# A nanobody against S-adenosylmethionine decarboxylase proenzyme

The target, S-adenosylmethionine decarboxylase proenzyme from Bacillales: MMEEYSTFGRHCAVDAWGIDFELINDAEFLKSRMVEAAEKSGAHVLSVQYKQFEPQGATVLVLLSESHLSIHTYPEKGFAALDCYTCGDTVDPEVAINYLLGILKPETAYPKLLKRGEGPIEIIR

The starting nanobody: QWQLVESGGGLVQAGGSLRLSCTASGFPVSTVLMGWYRQTAGNEREWVAFIFVNGWTIYADSVKGRFTISRDNAKNTVYLQMNSLKPEDTAVYYCAAIRRKYSGDRVSKREYWGQGTPVTVSS

A model of the two together, with the target as the first chain:
Amino acid sequence: MMEEYSTFGRHCAVDAWGIDFELINDAEFLKSRMVEAAEKSGAHVLSVQYKQFEPQGATVLVLLSESHLSIHTYPEKGFAALDCYTCGDTVDPEVAINYLLGILKPETAYPKLLKRGEGPIEIIR
Amino acid sequence: QWQLVESGGGLVQAGGSLRLSCTASGFPVSTVLMGWYRQTAGNEREWVAFIFVNGWTIYADSVKGRFTISRDNAKNTVYLQMNSLKPEDTAVYYCAAIRRKYSGDRVSKREYWGQGTPVTVSS
Repeated sequence: MMEEYSTFGRHCAVDAWGIDFELINDAEFLKSRMVEAAEKSGAHVLSVQYKQFEPQGATVLVLLSESHLSIHTYPEKGFAALDCYTCGDTVDPEVAINYLLGILKPETAYPKLLKRGEGPIEIIR
Repeated sequence: QWQLVESGGGLVQAGGSLRLSCTASGFPVSTVLMGWYRQTAGNEREWVAFIFVNGWTIYADSVKGRFTISRDNAKNTVYLQMNSLKPEDTAVYYCAAIRRKYSGDRVSKREYWGQGTPVTVSS
């Protein structure tokens, strides 16, 4: 029997609005919470890159064995763009994302969950 | 003023269900982030579920699939339907409303809490 190779992955993207300025203008805080979120999801953190921008804003990129978790912030708009992509079906990208949303407590969140690597990209919800 | 009153807690056997209610006064529940938290003795309050202004819901991983947050705007009430309860779900459950304030280009928050409703899940 020929084994089928899988390129399956799930990608959760979220635009979150109405977040405290001080919370999303602190790259060190965000980095620490992103690592926690990844670990809570069962992902393995390989490395982290992050930048505190002037006059405000932050970007944190967490490289995972399972792919990545990222955040980009616009504190002046109360806005953060988050995404988590995980290969396979053992790590659910929504776990890390929802952990972070529980901390950030945005007023509104606009998520999309994508299924990838099995034909056309599919929006699951 | 902004007030939150929880109800529906009690004693239930493992595997059972409860529905918690949180009735708000002073503001429409549809206009702010509403959520449920829980607290066991000696621990910090733990986030359980949020319902965002746009109606999207998220859950702590420990309750996902078993609990459902919802709101009834006509009754100005938020619910937490808790199914398949486990002894680990034993806690005091708190309703929260999180108000956003916009001052120029800054956003800050103010949190409003109910008094809590105890839930005990026995084996």

The binder's CDR2 lies along the target strand around Glu107, its framework covers the helix bearing Asn98 and Gly102, and CDR3 reaches the loop around Asp20. Numbering is sequential along each chain, not an antibody scheme. All structures and outcomes here are computed, not measured.

Each round makes one change to the parent, the best design so far.

## Along the target strand

Problem: Were the binder to carry Asn54 to Ser, how would it fare?

Solution: Predicted binding is worse than the parent's. In CDR2, Asn54 rests against target Thr108 and hydrogen-bonds to the Ala109 backbone. Serine keeps that bond, bonds to Thr108 and touches Tyr110, so the contacts do not explain the loss.

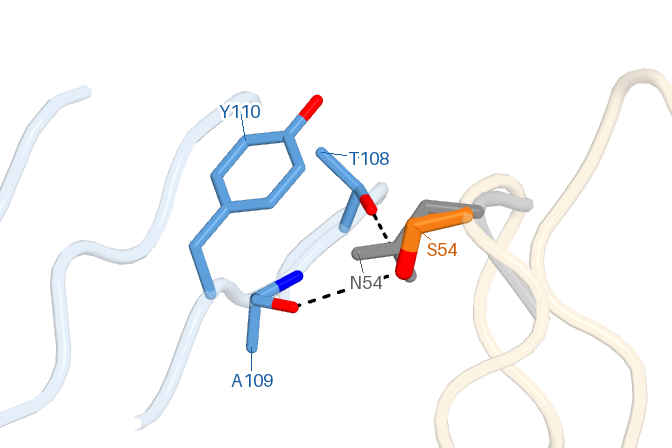
Asn54 to Ser beside target Thr108, Ala109 and Tyr110, with the old side chain gray, the new orange and target residues blue. Throughout, dashed lines are the polar contacts of just the one model drawn; only those that persist from model to model count as bonds in the text.

Problem: Suppose Tyr102 to Asn were present. Would the binder be poorer?

Solution: No, it is predicted to be about as good. This CDR3 position loses its hydrogen bond to target Glu107, and binder Tyr37 loses one to target Lys105. Both seem dispensable, but the parent stays.

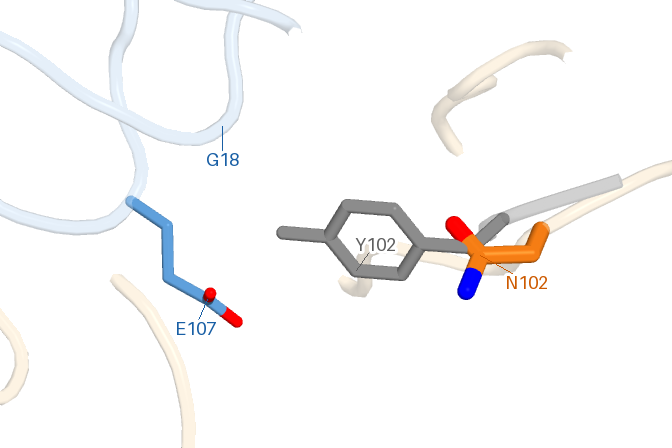
Tyr102 to Asn near target Gly18 and Glu107.

Problem: Does Trp56 to Gln strengthen binding?

Solution: Yes, predicted binding improves, and the change is kept. In CDR2, tryptophan lies against target Pro111 and Arg125, while glutamine touches only Pro111. A smaller, polar side chain may suit this spot, though the contacts do not show why.

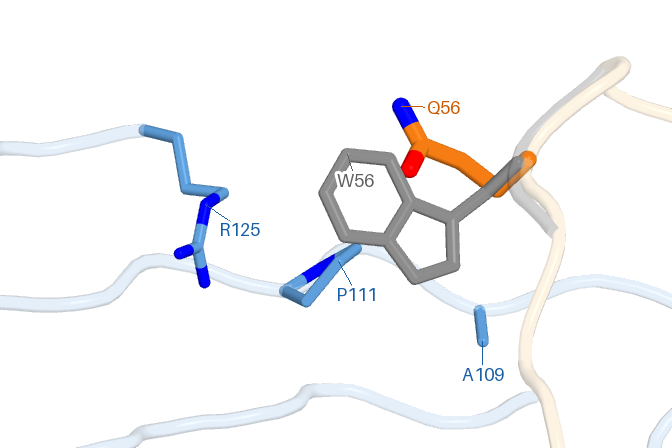
Trp56 to Gln beside target Pro111 and Arg125.

## CDR3 and the middle of CDR2

Problem: Before ordering Asp105 to Gly, should one expect it to hurt?

Solution: No, it is modelled as essentially neutral and is not kept. The CDR3 aspartate only grazes target Pro75 and Glu76, and glycine grazes Glu76, so there is probably little to lose.

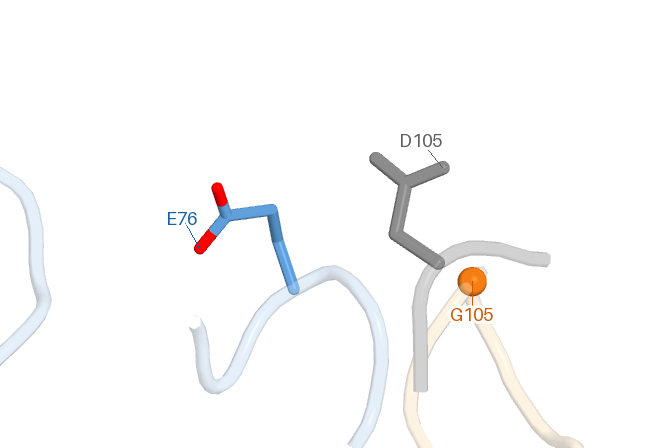
Asp105 to Gly near target Glu76.

Problem: How would a binder carrying Phe52 to Trp fare against the parent?

Solution: It is predicted to fare far worse. In CDR2, Phe52 lies across target Pro106 through Ala109. Tryptophan hydrogen-bonds to the Pro106 and Glu107 backbones, but binder Val53 loses its packing and backbone bond with target Glu107. The larger ring may push its neighbour out of place.

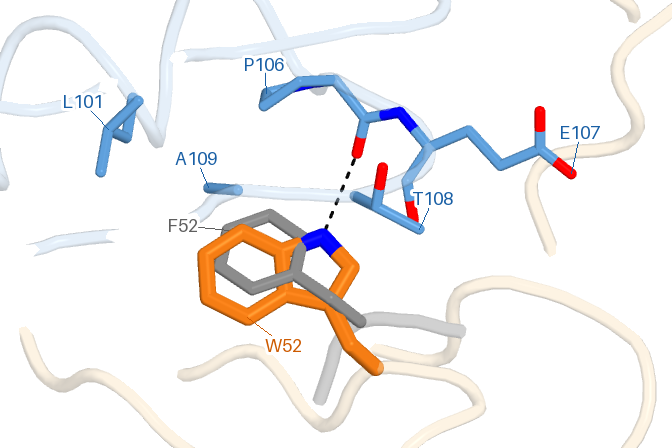
Phe52 to Trp against target Leu101 and Pro106 through Ala109.

Problem: Suppose the change were Phe52 to Lys. Would binding be poorer?

Solution: Yes, far poorer in the prediction. The variant cannot be placed reliably, so its contacts are unknown. Burying a charge where the ring sits is plausibly costly.

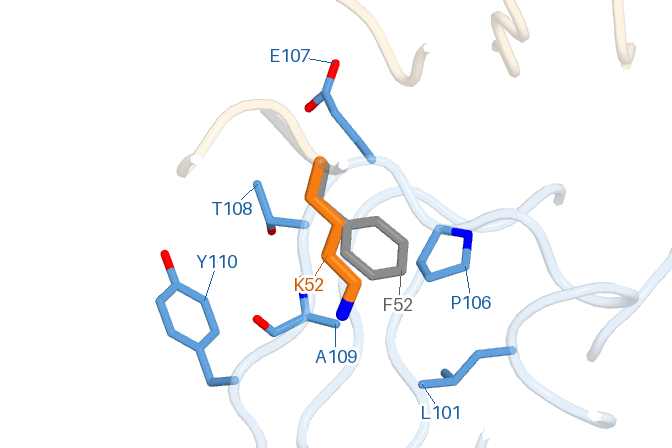
Phe52 to Lys, laid onto the parent's pose, beside target Pro106 through Tyr110.

Problem: Does Ile98 to Thr strengthen binding?

Solution: Yes, computed binding is stronger, and this becomes the parent. The CDR3 isoleucine just brushes target Lys105, and threonine makes no lasting contact, which leaves the gain unexplained.

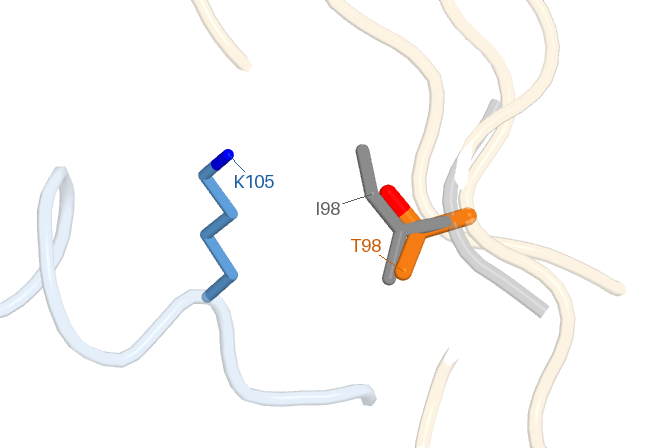
Ile98 to Thr near target Lys105.

## Around target Lys105 and Glu107

Problem: Before Val53 to His goes on order, is it expected to hurt?

Solution: Yes, predicted binding suffers greatly. In CDR2, Val53 pairs its backbone with that of target Glu107. Histidine touches Glu107 and Thr108 but loses this hydrogen bond, and binder Phe52 loses contact with target Glu107. The broken pairing is a likely cause.

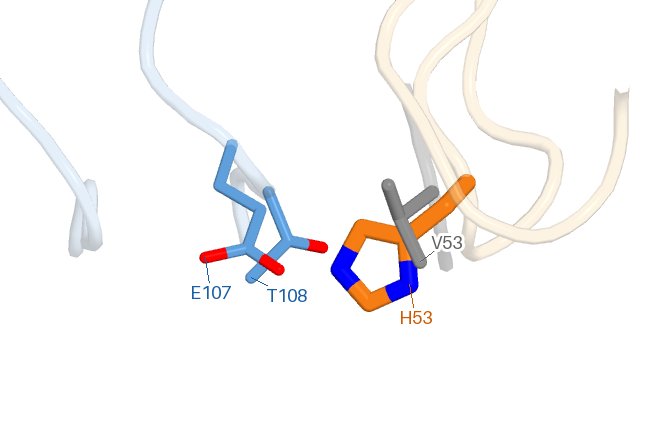
Val53 to His beside target Glu107 and Thr108.

Problem: Were the binder to carry Leu33 to Val, how would it compare?

Solution: It is predicted to be on par with the parent, which stays. The shorter CDR1 side chain trades contact with target Lys105 for Glu107, and binder Lys109 gains a hydrogen bond to the target's Leu104 backbone. The exchange appears even.

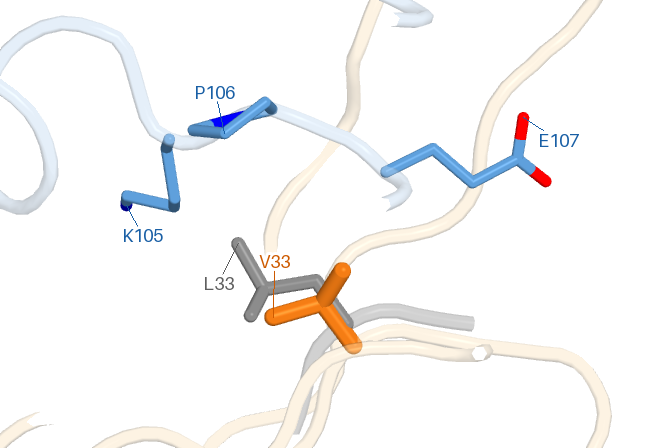
Leu33 to Val near target Lys105, Pro106 and Glu107.

Problem: Suppose Val53 to Lys were present. Would the binder be poorer?

Solution: No, modelled binding is about the same, and valine stays. Lysine preserves the backbone bond to target Glu107, supporting the idea that this pairing matters. Salt bridges form from binder Lys53 and Lys64 to target Glu107 and Asp92, respectively, while binder Arg106 loses one to target Glu22.

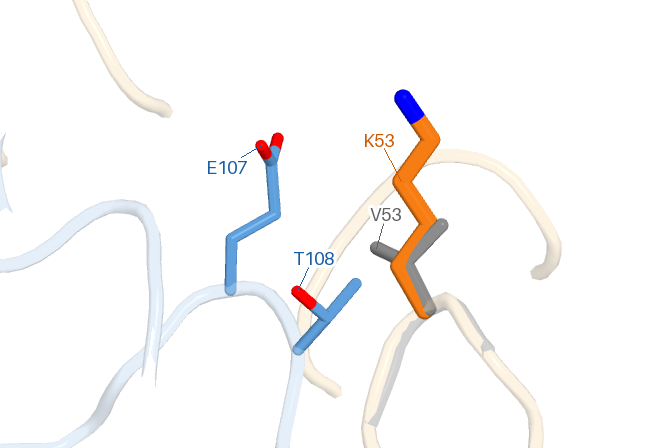
Val53 to Lys beside target Glu107 and Thr108.

Problem: Does Phe50 to Trp strengthen binding?

Solution: No, predicted binding gets much weaker. In CDR2, Phe50 sits against target Gly102 and Lys105. Tryptophan also reaches Leu101, but the binder's framework Trp47 loses contact with target Gly102. Glycine lets rings approach a helix closely, and extra bulk may spoil that fit.

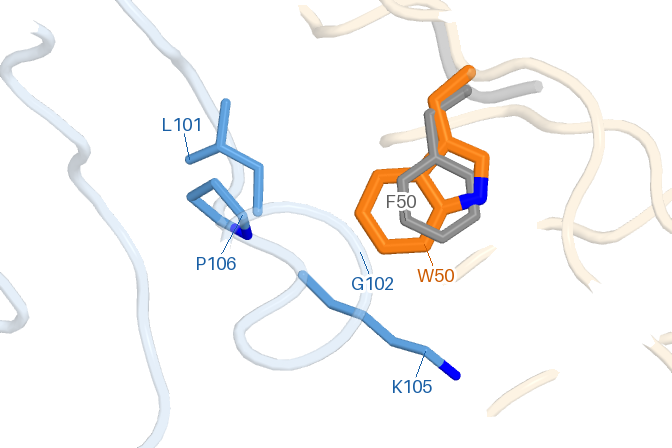
Phe50 to Trp against target Leu101, Gly102 and Lys105.

Problem: Before ordering Phe52 to Leu, should one expect harm?

Solution: No, it is computed to be essentially neutral, and phenylalanine stays. Leucine gives up target Pro106 and Glu107, keeps Ala109 and adds Thr108, while binder Gln56 also reaches target Ala109. Nonpolar packing apparently suffices without an aromatic ring.

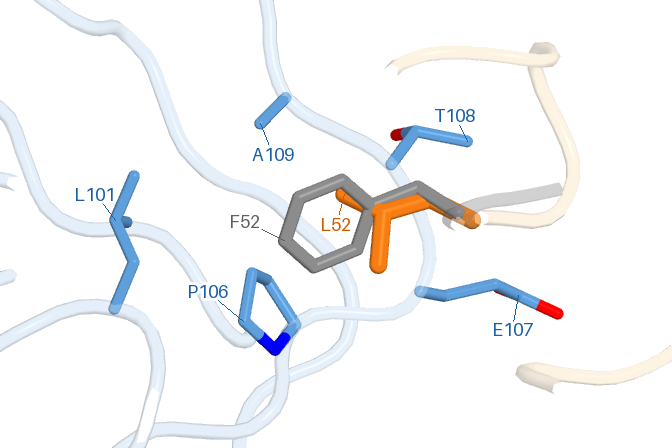
Phe52 to Leu against target Pro106 through Ala109.

Problem: How would the binder fare with Phe52 to His?

Solution: Far worse than the parent, by prediction. Histidine touches target Pro106, Thr108 and Ala109 and hydrogen-bonds to the Pro106 backbone, but loses Glu107. Taken with the tryptophan, lysine and leucine rounds, this suggests a site for a nonpolar side chain of moderate size.

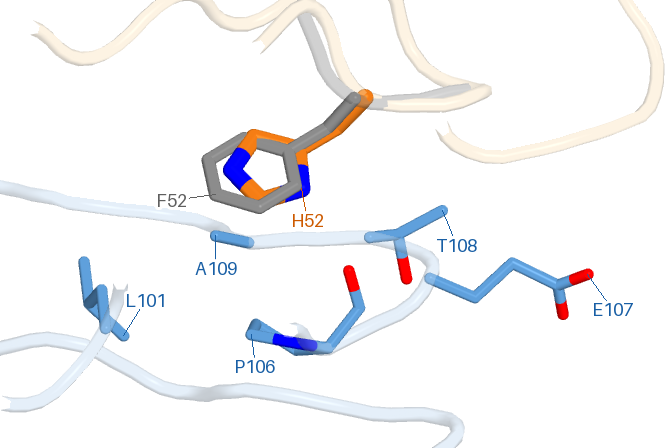
Phe52 to His against target Pro106 through Ala109.

## The target's Asp20 loop and Ala109 backbone

Problem: Suppose Lys109 to Ser were present. Would the binder be poorer?

Solution: No, it is predicted to be better, and the change is kept. The CDR3 lysine forms a salt bridge with target Asp20 and lies against target Lys105. Serine instead makes hydrogen bonds to Asp20, one through its own backbone, while binder Arg106 loses its salt bridge to target Glu22. The short polar bonds may help, as may removing a positive charge beside Lys105.

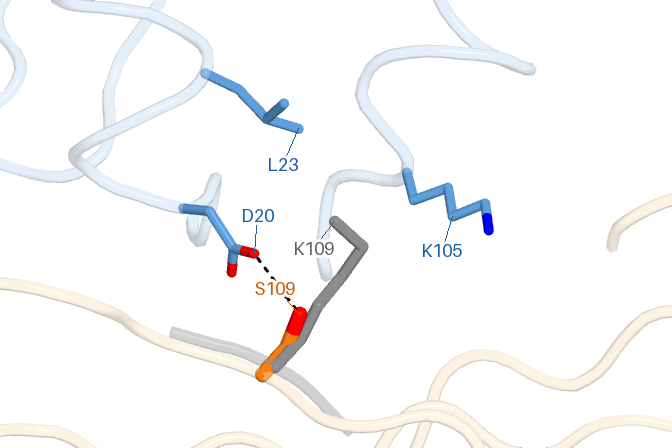
Lys109 to Ser near target Asp20 and Lys105.

Problem: Does Asn54 to Pro strengthen binding?

Solution: No, modelled binding weakens. Proline, which cannot donate a hydrogen bond, keeps target Thr108 but loses Tyr110 and the Ala109 bond, and binder Val53 loses contact with target Thr108. Serine keeps the Ala109 bond and also fares worse, so that bond alone cannot explain the preference for asparagine.

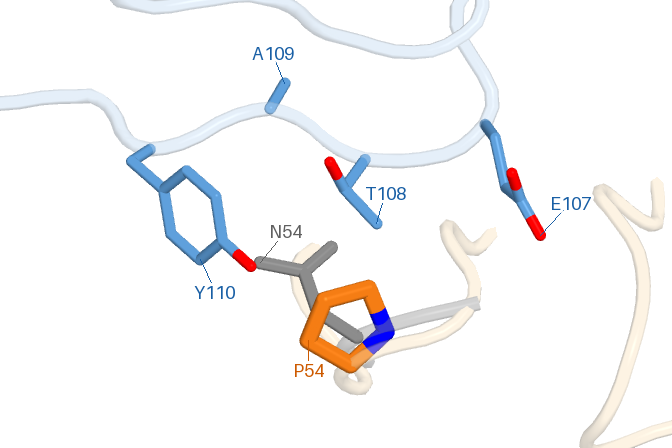
Asn54 to Pro beside target Thr108, Ala109 and Tyr110.

## The whole interface

The best design carries Trp56 to Gln, Ile98 to Thr and Lys109 to Ser. It is predicted to bind far better than the start, with a confidently modelled interface.

Its sequence: QWQLVESGGGLVQAGGSLRLSCTASGFPVSTVLMGWYRQTAGNEREWVAFIFVNGQTIYADSVKGRFTISRDNAKNTVYLQMNSLKPEDTAVYYCAATRRKYSGDRVSSREYWGQGTPVTVSS

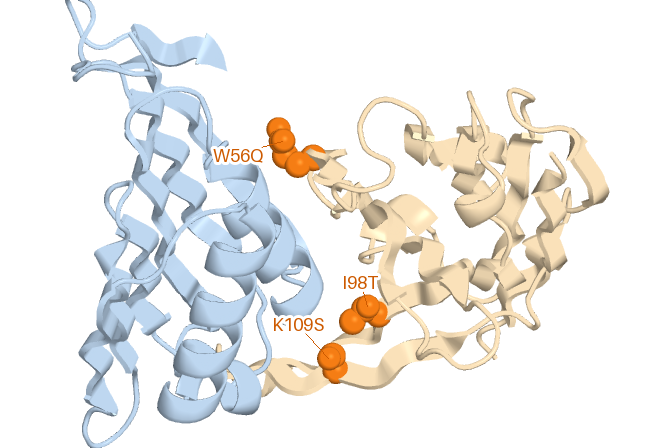
The final complex, with the target pale blue, the binder pale orange and the changed side chains as orange spheres.

The predictions favor a binder whose Trp47, Phe50 and Ile58 cover the target helix while CDR2 follows the strand. There they prefer phenylalanine or leucine at 52, a residue at 53 that keeps the backbone bond to target Glu107 (valine or lysine), and asparagine at 54. In CDR3, Arg100 and Val107 bond to the target backbone, and Glu111 pairs with target Lys105. Smaller, uncharged polar side chains are favored at binder positions 56, 98 and 109, while 33, 102 and 105 tolerate the changes tried.

The predictions argue against tryptophan at 50 or 52, lysine or histidine at 52, histidine at 53, and serine or proline at 54. On this target, preserving close packing and backbone pairing appears to matter more than adding contacts.